The target is tyrosine–tRNA ligase from Mesangiospermae.

Target sequence: MLPGLQQGQEKMSKSDPSSSIFMEDKKDEVIRKIQEAYCPLKIVQGNPCLEYIKFIIFPWSNDFKVERSAANGGDKTYTSHEELIADYAEEKLHPADLKPALSKALNKILQVIAFSCLF

Starting nanobody, numbered sequentially along the chain: QVQLVESGGGLVQAGDSLRVSCAGSGFPLFLFALGWFRQAPGKEREFVASIAISGSTEYADSVRGRFTISRDNAESMMYLQMNSLKPEDTAVYYCAAGLPLRGGPFREEDVDYWGQGTQVTVSS

Co-folded model of the target and the binder:
């Protein structure tokens, strides 16, 4: 369970139109920033994209889902950090497929937090 | 609207301790790396401390061993405990938040959101 979920509810007003616009802007900002993120091929150490998956995505979702073309290895759901970093280090998962998956996972978390603030 | 608001600054004597706080609103703070920067009169803003999404901390050499950064994601708060304060610690202290997607240490170029600052003055 992510430690900030209940507190996110306290920081957002469900009746504030600026809060709704902010959450949409934040999702777009997340996508843009991840597209530009440092995520070198094969390199696990010091890779902030893999850090987000380890410290945010796995604790929240218990998995990390990658959607990609069959030519790039097809869809795969990772259920452990160890499985993920092994594939990444072996070039079985490319940054070009990892980054959209990370963006989708983070924005799903943001959507849940925004929904909770609206109740 | 994203806001960071510092509090807890003030006038203290050399050798004293002071805790400054940063309250975040308008976004889920746990997604960000957080940090403290400071600016003394006539000087450039400088890094003081940071805390990553992992909880790992980093400190400028001038404050290491005296200052402690912490975060409370549940309360959307970040803190800087400043012990053994010196006159050279006198500055406006700014809290900062950003997505740390560049790699490497959290620095000013990684900051997406700044607070307005809180004055800390240490008299001899």
């Amino acid at each position: 369970m992510l430690p900030g979920l209940q507190q996110g509810q306290e920081k957002m007003s469900k009746s504030d139109p600026s809060s709704s616009i902010f959450m949409e802007d934040k999702k777009d900002e997340v996508i843009r920033k991840i597209q530009e993120a440092y995520c070198p091929l094969k390199i696990v150490q010091g890779n902030p994209c893999l850090e987000y998956i380890k410290f945010i995505i796995f604790p929240w979702s218990n998995d990390f889902k990658v959607e990609r073309s069959a030519a790039n290895g097809g869809d795969k759901t990772y259920t452990s950090h160890e499985e993920l970093i092994a594939d990444y280090a072996e070039e079985k998962l490319h940054p070009a497929d990892l980054k959209p998956a990370l963006s989708k996972a983070l924005n799903k978390i943001l959507q849940v937090i925004a929904f909770s603030c609206l109740f | 609207q994203v806001q960071l608001v510092e509090s807890g600054g003030g006038l203290v004597q050399a050798g004293d301790s002071l805790r400054v706080s940063c309250a975040g609103s308008g976004f889920p703070l746990f997604l960000f790396a957080l940090g403290w920067f400071r600016q003394a009169p006539g000087k450039e803003r400088e890094f003081v401390a940071s805390i990553a999404i992992s909880g790992s901390t980093e400190y400028a050499d001038s404050v290491r061993g005296r200052f402690t950064i912490s975060r409370d994601n549940a309360e959307s708060m970040m803190y800087l405990q400043m012990n053994s304060l010196k006159p050279e610690d006198t500055a406006v202290y700014y809290c900062a938040a950003g997505l740390p997607l560049r790699g490497g240490p959290f620095r000013e170029e990684d900051v997406d959101y700044w607070g307005q600052g809180t004055q800390v003055t240490v008299s001899s």

Every structure and binding outcome here is computed, and none is measured.

In the first trial, the model says that the binder mutation L101E greatly weakens the interface. L101, in CDR3, lies against target K33, I34, A37 and Y52, and its backbone hydrogen-bonds to that of Y38. The glutamate variant cannot be placed reliably, probably because a charge is costly to bury among these largely nonpolar surfaces. The starting design remains the baseline.

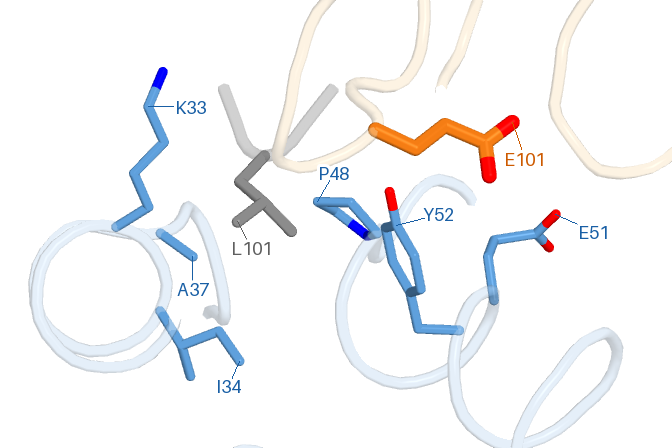
L101E on the baseline pose, with the old side chain gray, the new one orange, and target residues including K33, I34 and A37 blue. In every panel, a dashed line is a polar contact in that particular model; a bond that most other predictions lack is treated as absent in the text.

In the I53F variant, predicted recognition of the target is poorer. The CDR2 isoleucine rests on target Y52 and F55; phenylalanine keeps both and reaches I56, while binder L31 and L99 also gain contacts. These additions do not explain the decline, and isoleucine stays.

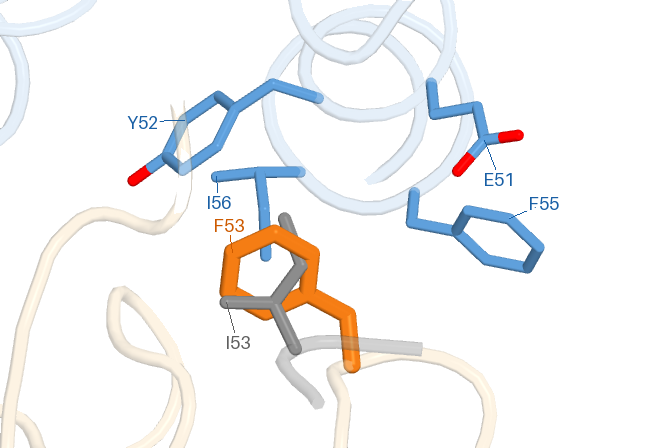
I53F beside target Y52, F55 and I56.

With D112G, the binder is expected to grip the target far worse. D112, in CDR3, forms a salt bridge with target K33, although it lies near the like charge of E29. Glycine only grazes target S20 and F22, in a different binding pose. The salt bridge may help orient this baseline, which keeps its aspartate.

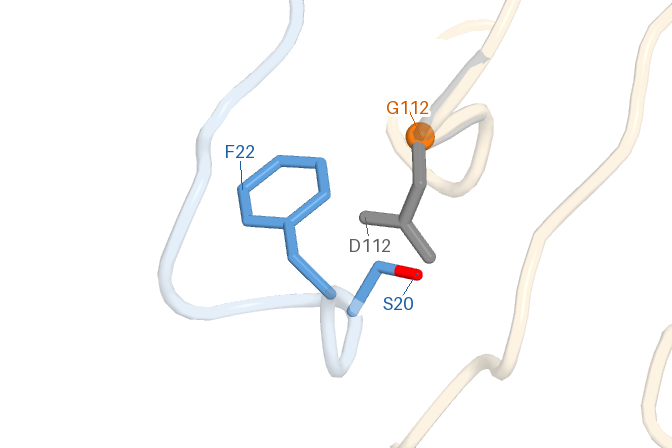
D112G near target S20 and F22, with the baseline overlaid on the new pose.

Introducing F30Y and D112N brings a steep decline in predicted binding. F30, in CDR1, sits against target I56 and I113, whereas tyrosine merely brushes I56 and W60. N112 lacks the salt bridge, the pose shifts, and binder P28 and L31 leave target L110. Either the added hydroxyl or the lost charge could be responsible, and neither mutation is kept.

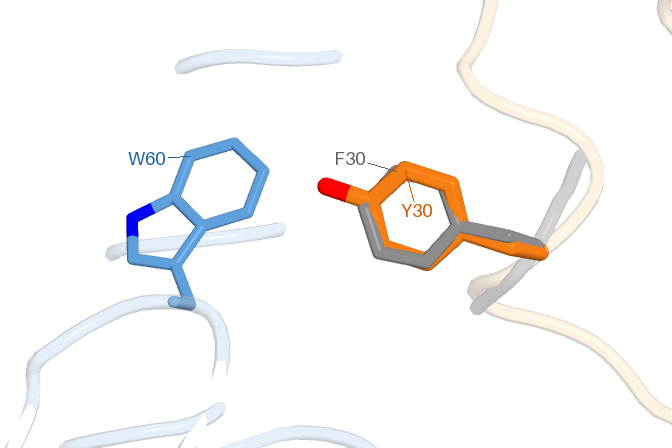
F30Y near target W60, with the baseline overlaid on the new pose.

The L99P mutant is expected to bind far less avidly than the baseline. L99, in CDR3, leans on target K33, and with proline no dependable arrangement emerges. Proline has less reach and restricts the backbone, so it may distort the loop that presents L101. Leucine is retained.

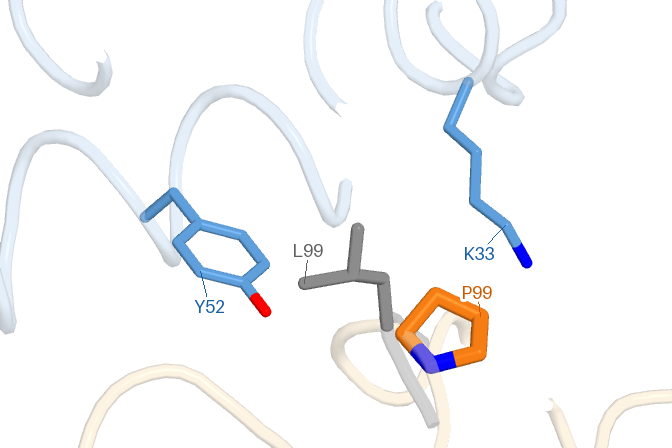
L99P on the baseline pose, beside target K33 and Y52.

The I53L/G103N variant is predicted to bind about as well as the baseline. L53 keeps target Y52 and F55 and adds I56, while N103 in CDR3 settles against target Y38, which glycine only skims. The pose shifts, however, and binder P28 loses target L110 as binder F30 loses target I56. Gains and losses may cancel, and the baseline stands.

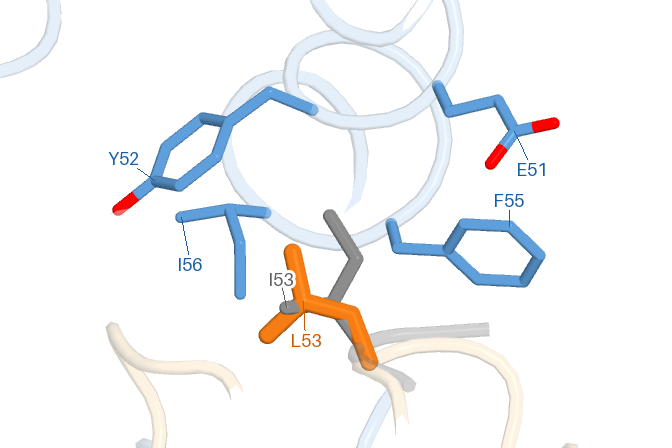
I53L beside target Y52, F55 and I56.

The model says that L31N with G103V greatly weakens the interface. L31, in CDR1, contacts target L110 and hydrogen-bonds through its backbone to Y52, while binder G103 lies at the edge of target Y38, G46 and P48. The variant has no reliable pose and is dropped. An amide may suit the leucine's greasy surroundings poorly, or valine may strain CDR3; this trial cannot separate the two.

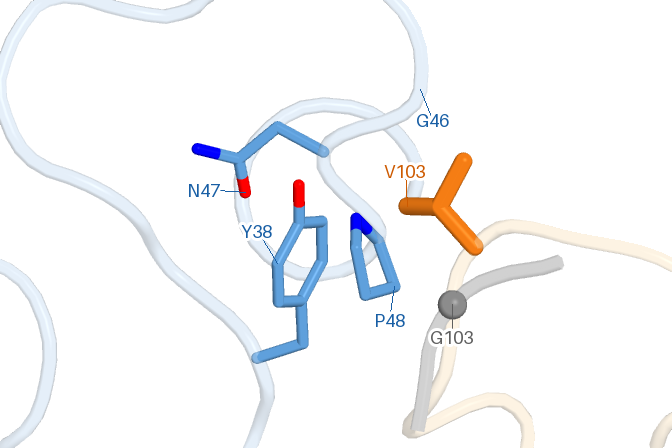
G103V on the baseline pose, near target Y38, G46 and P48.

In the A33N variant, predicted recognition is better. Neither alanine nor asparagine at this CDR1 position makes a lasting contact with the target, but nearby binder L31 gains one with target L106. The effect is presumably indirect, perhaps through the shape of the loop. A33N enters the baseline.

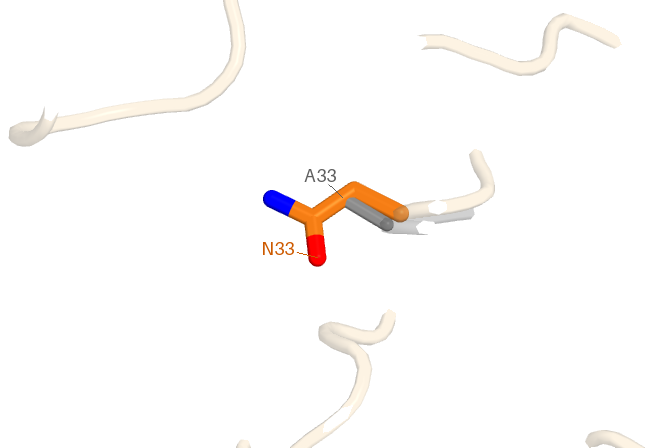
A33N, with no target residue near enough to draw.

With F30M, the binder is predicted to grip the target worse. In the new baseline, F30 spans target I56, W60 and I113, of which methionine keeps only W60. Both side chains are hydrophobic, but a broad, rigid ring seems to cover this patch better than a flexible chain. Phenylalanine stays.

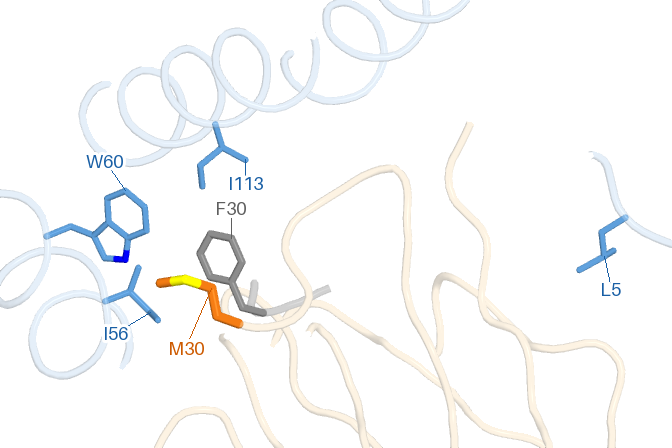
F30M among target L5, I56, W60 and I113.

Introducing L31R and L101T gives a large decline in computed binding. Binder L31 engages target Y52 and L106, and binder L101 fits against target K33, I34 and A37; once both are replaced, no convincing complex forms. A charge at one nonpolar site and a short polar group at the other could each be damaging. Both leucines remain.

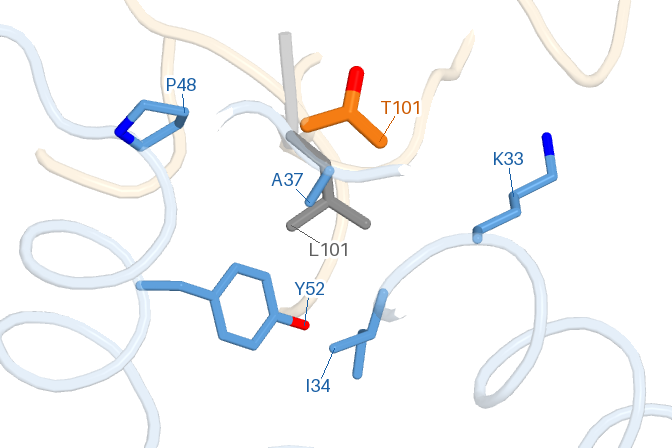
L101T on the baseline pose, beside target K33, I34 and A37.

The F30L/L101Q mutant is expected to bind far less avidly than the baseline. It gives up the ring that covers target I56, W60 and I113, and puts an amide where leucine meets target I34 and A37. Its placement is uncertain, so the cause can only be inferred, though the result echoes the other polar replacements of L101. The baseline is unchanged.

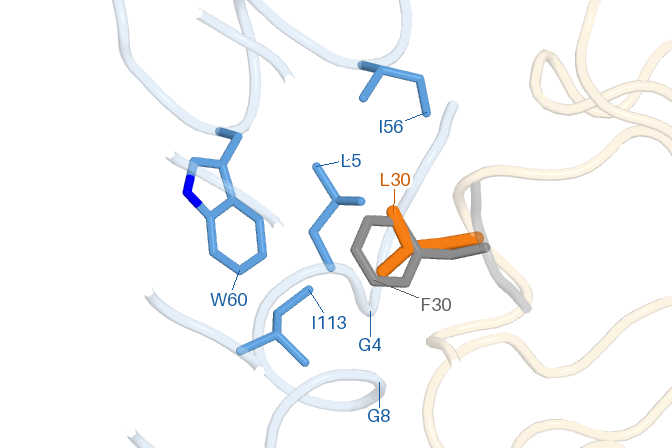
F30L on the baseline pose, near target I56, W60 and I113.

The G26S/G103P variant is predicted to bind more avidly than the baseline. Position 26, in CDR1, trades a glancing contact with target F22 for one with C117. P103 rests on target Y38, where glycine only brushed P48. Binder L99 moves from target K33 to Y52, and binder D112 settles against K33. Proline stacks well on aromatic rings and may stiffen CDR3, but neither mutation is tested alone. Both are carried forward.

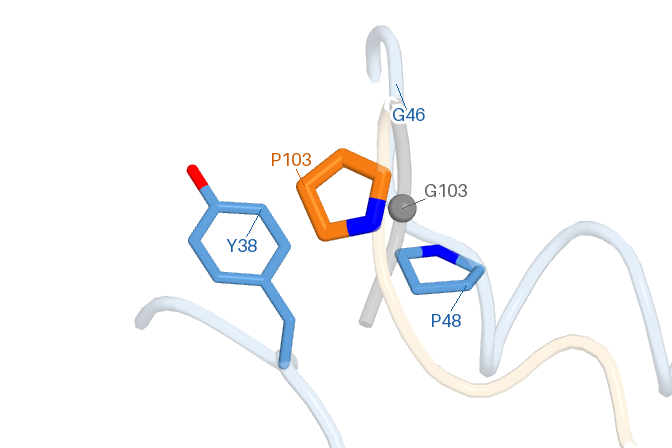
G103P beside target Y38, G46 and P48.

The model says that L29F strengthens the interface. This CDR1 residue has no persistent target contact before or after, yet the pose shifts. Binder V2, S26 and P28 gain target K26, F22 and V30, respectively, while binder F30, L31 and I53 give up target W60, L106 and F55. The larger side chain may reshape the loop from within. L29F joins the baseline.

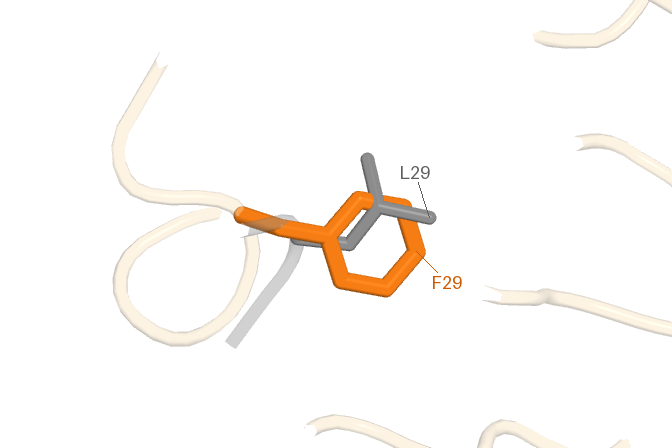
L29F, with the baseline overlaid on the new pose and no target residue near enough to draw.

In the F32L/P100R variant, predicted recognition is far poorer. F32 in CDR1 lies against target V30, a contact that leucine does not hold. P100 in CDR3 rests on target Y52, whereas arginine forms a salt bridge with E51. Binder E75 also pairs with target K11, but binder P28, F30 and L31 lose their packing against target V30, L110 and Y52, with P28 and F30 picking up I113 and W60. The new contacts apparently fail to repay the lost fit, and neither mutation is kept.

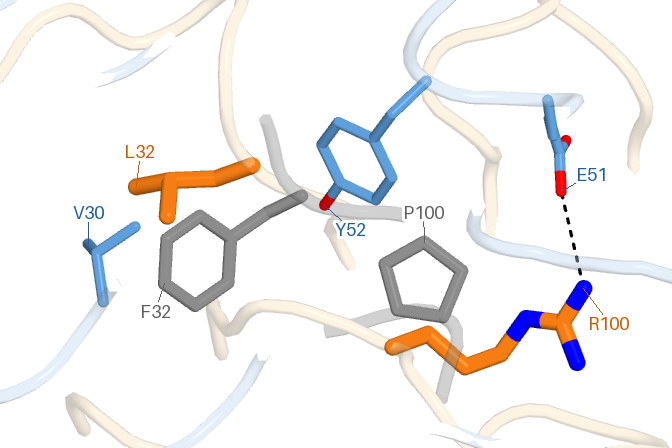
F32L and P100R with target V30, E51 and Y52.

With L101F and D112Y, the binder is expected to grip far worse. L101 still fills the site at target K33, I34 and A37, while binder D112 now scarcely reaches K33. The variant yields no trustworthy pose and is discarded. Phenylalanine may be too bulky for the site, although the tyrosine could also contribute.

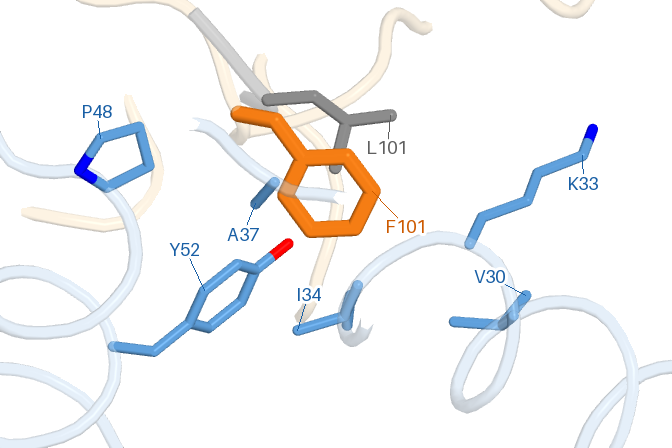
L101F on the baseline pose, near target K33, I34, A37 and Y52.

Introducing I53M and L101F produces a large decline in predicted binding. In the baseline, I53 contacts target Y52 and L101 sits beside target I34 and A37; the variant cannot be positioned with confidence. The recurrence of L101F suggests that hydrophobicity without the proper shape is insufficient, though methionine may share the blame. The baseline holds.

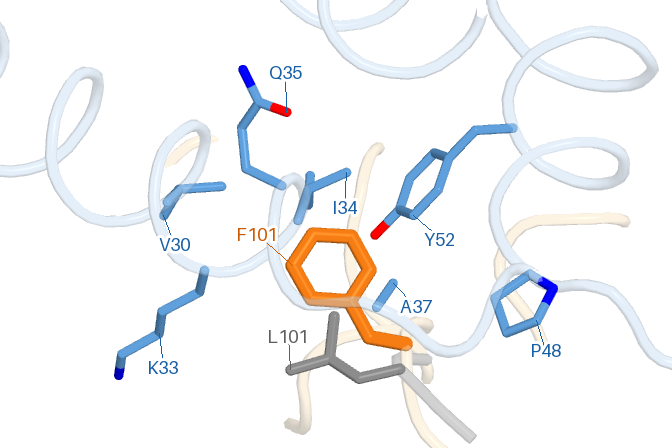
L101F on the baseline pose, near target K33, I34, Q35 and A37.

The best design carries G26S, L29F, A33N and G103P. It is predicted to bind far better than the start, through a confidently modelled interface.

Final sequence: QVQLVESGGGLVQAGDSLRVSCAGSSFPFFLFNLGWFRQAPGKEREFVASIAISGSTEYADSVRGRFTISRDNAESMMYLQMNSLKPEDTAVYYCAAGLPLRPGPFREEDVDYWGQGTQVTVSS

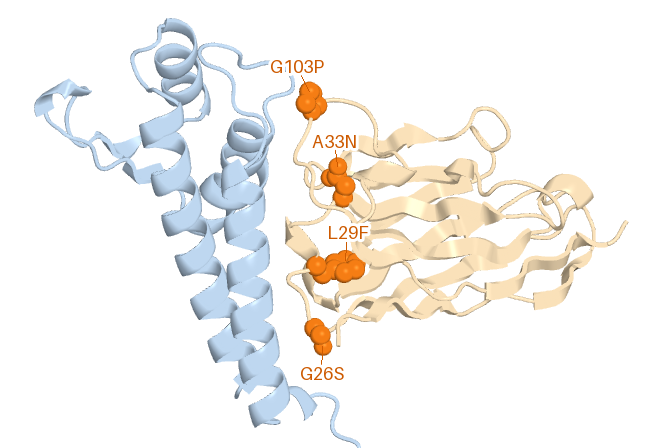
The final complex, with the target pale blue, the binder pale orange, and the side chains changed from the start as orange spheres.

The predictions favor a binder that covers this target's helices with closely fitted nonpolar side chains. In CDR3, they favor leucine at 101, against target K33, I34 and A37, with its backbone bonded to Y38. Around it, binder L99 meets target V30, K33 and I34, and prolines at 100 and 103 rest on target Y52 and Y38. In CDR1, they favor phenylalanine at 30 for target I56, I109, L110 and I113, leucine at 31 for target Y52 and I56, and P28 and F32 for target V30. CDR2 offers a branched aliphatic residue at 53 to target Y52, and binder Y113 adds a hydrogen bond to target K26. Binder F29 and N33 improve predicted binding without steady contacts of their own.

The changes to avoid are a charge at binder position 101, proline at 99, glycine at 112, methionine at 30 and phenylalanine at 53. Paired mutations also argue, less directly, against polar or aromatic residues at 101, polar or charged ones at 31, and trading nonpolar fit for salt bridges.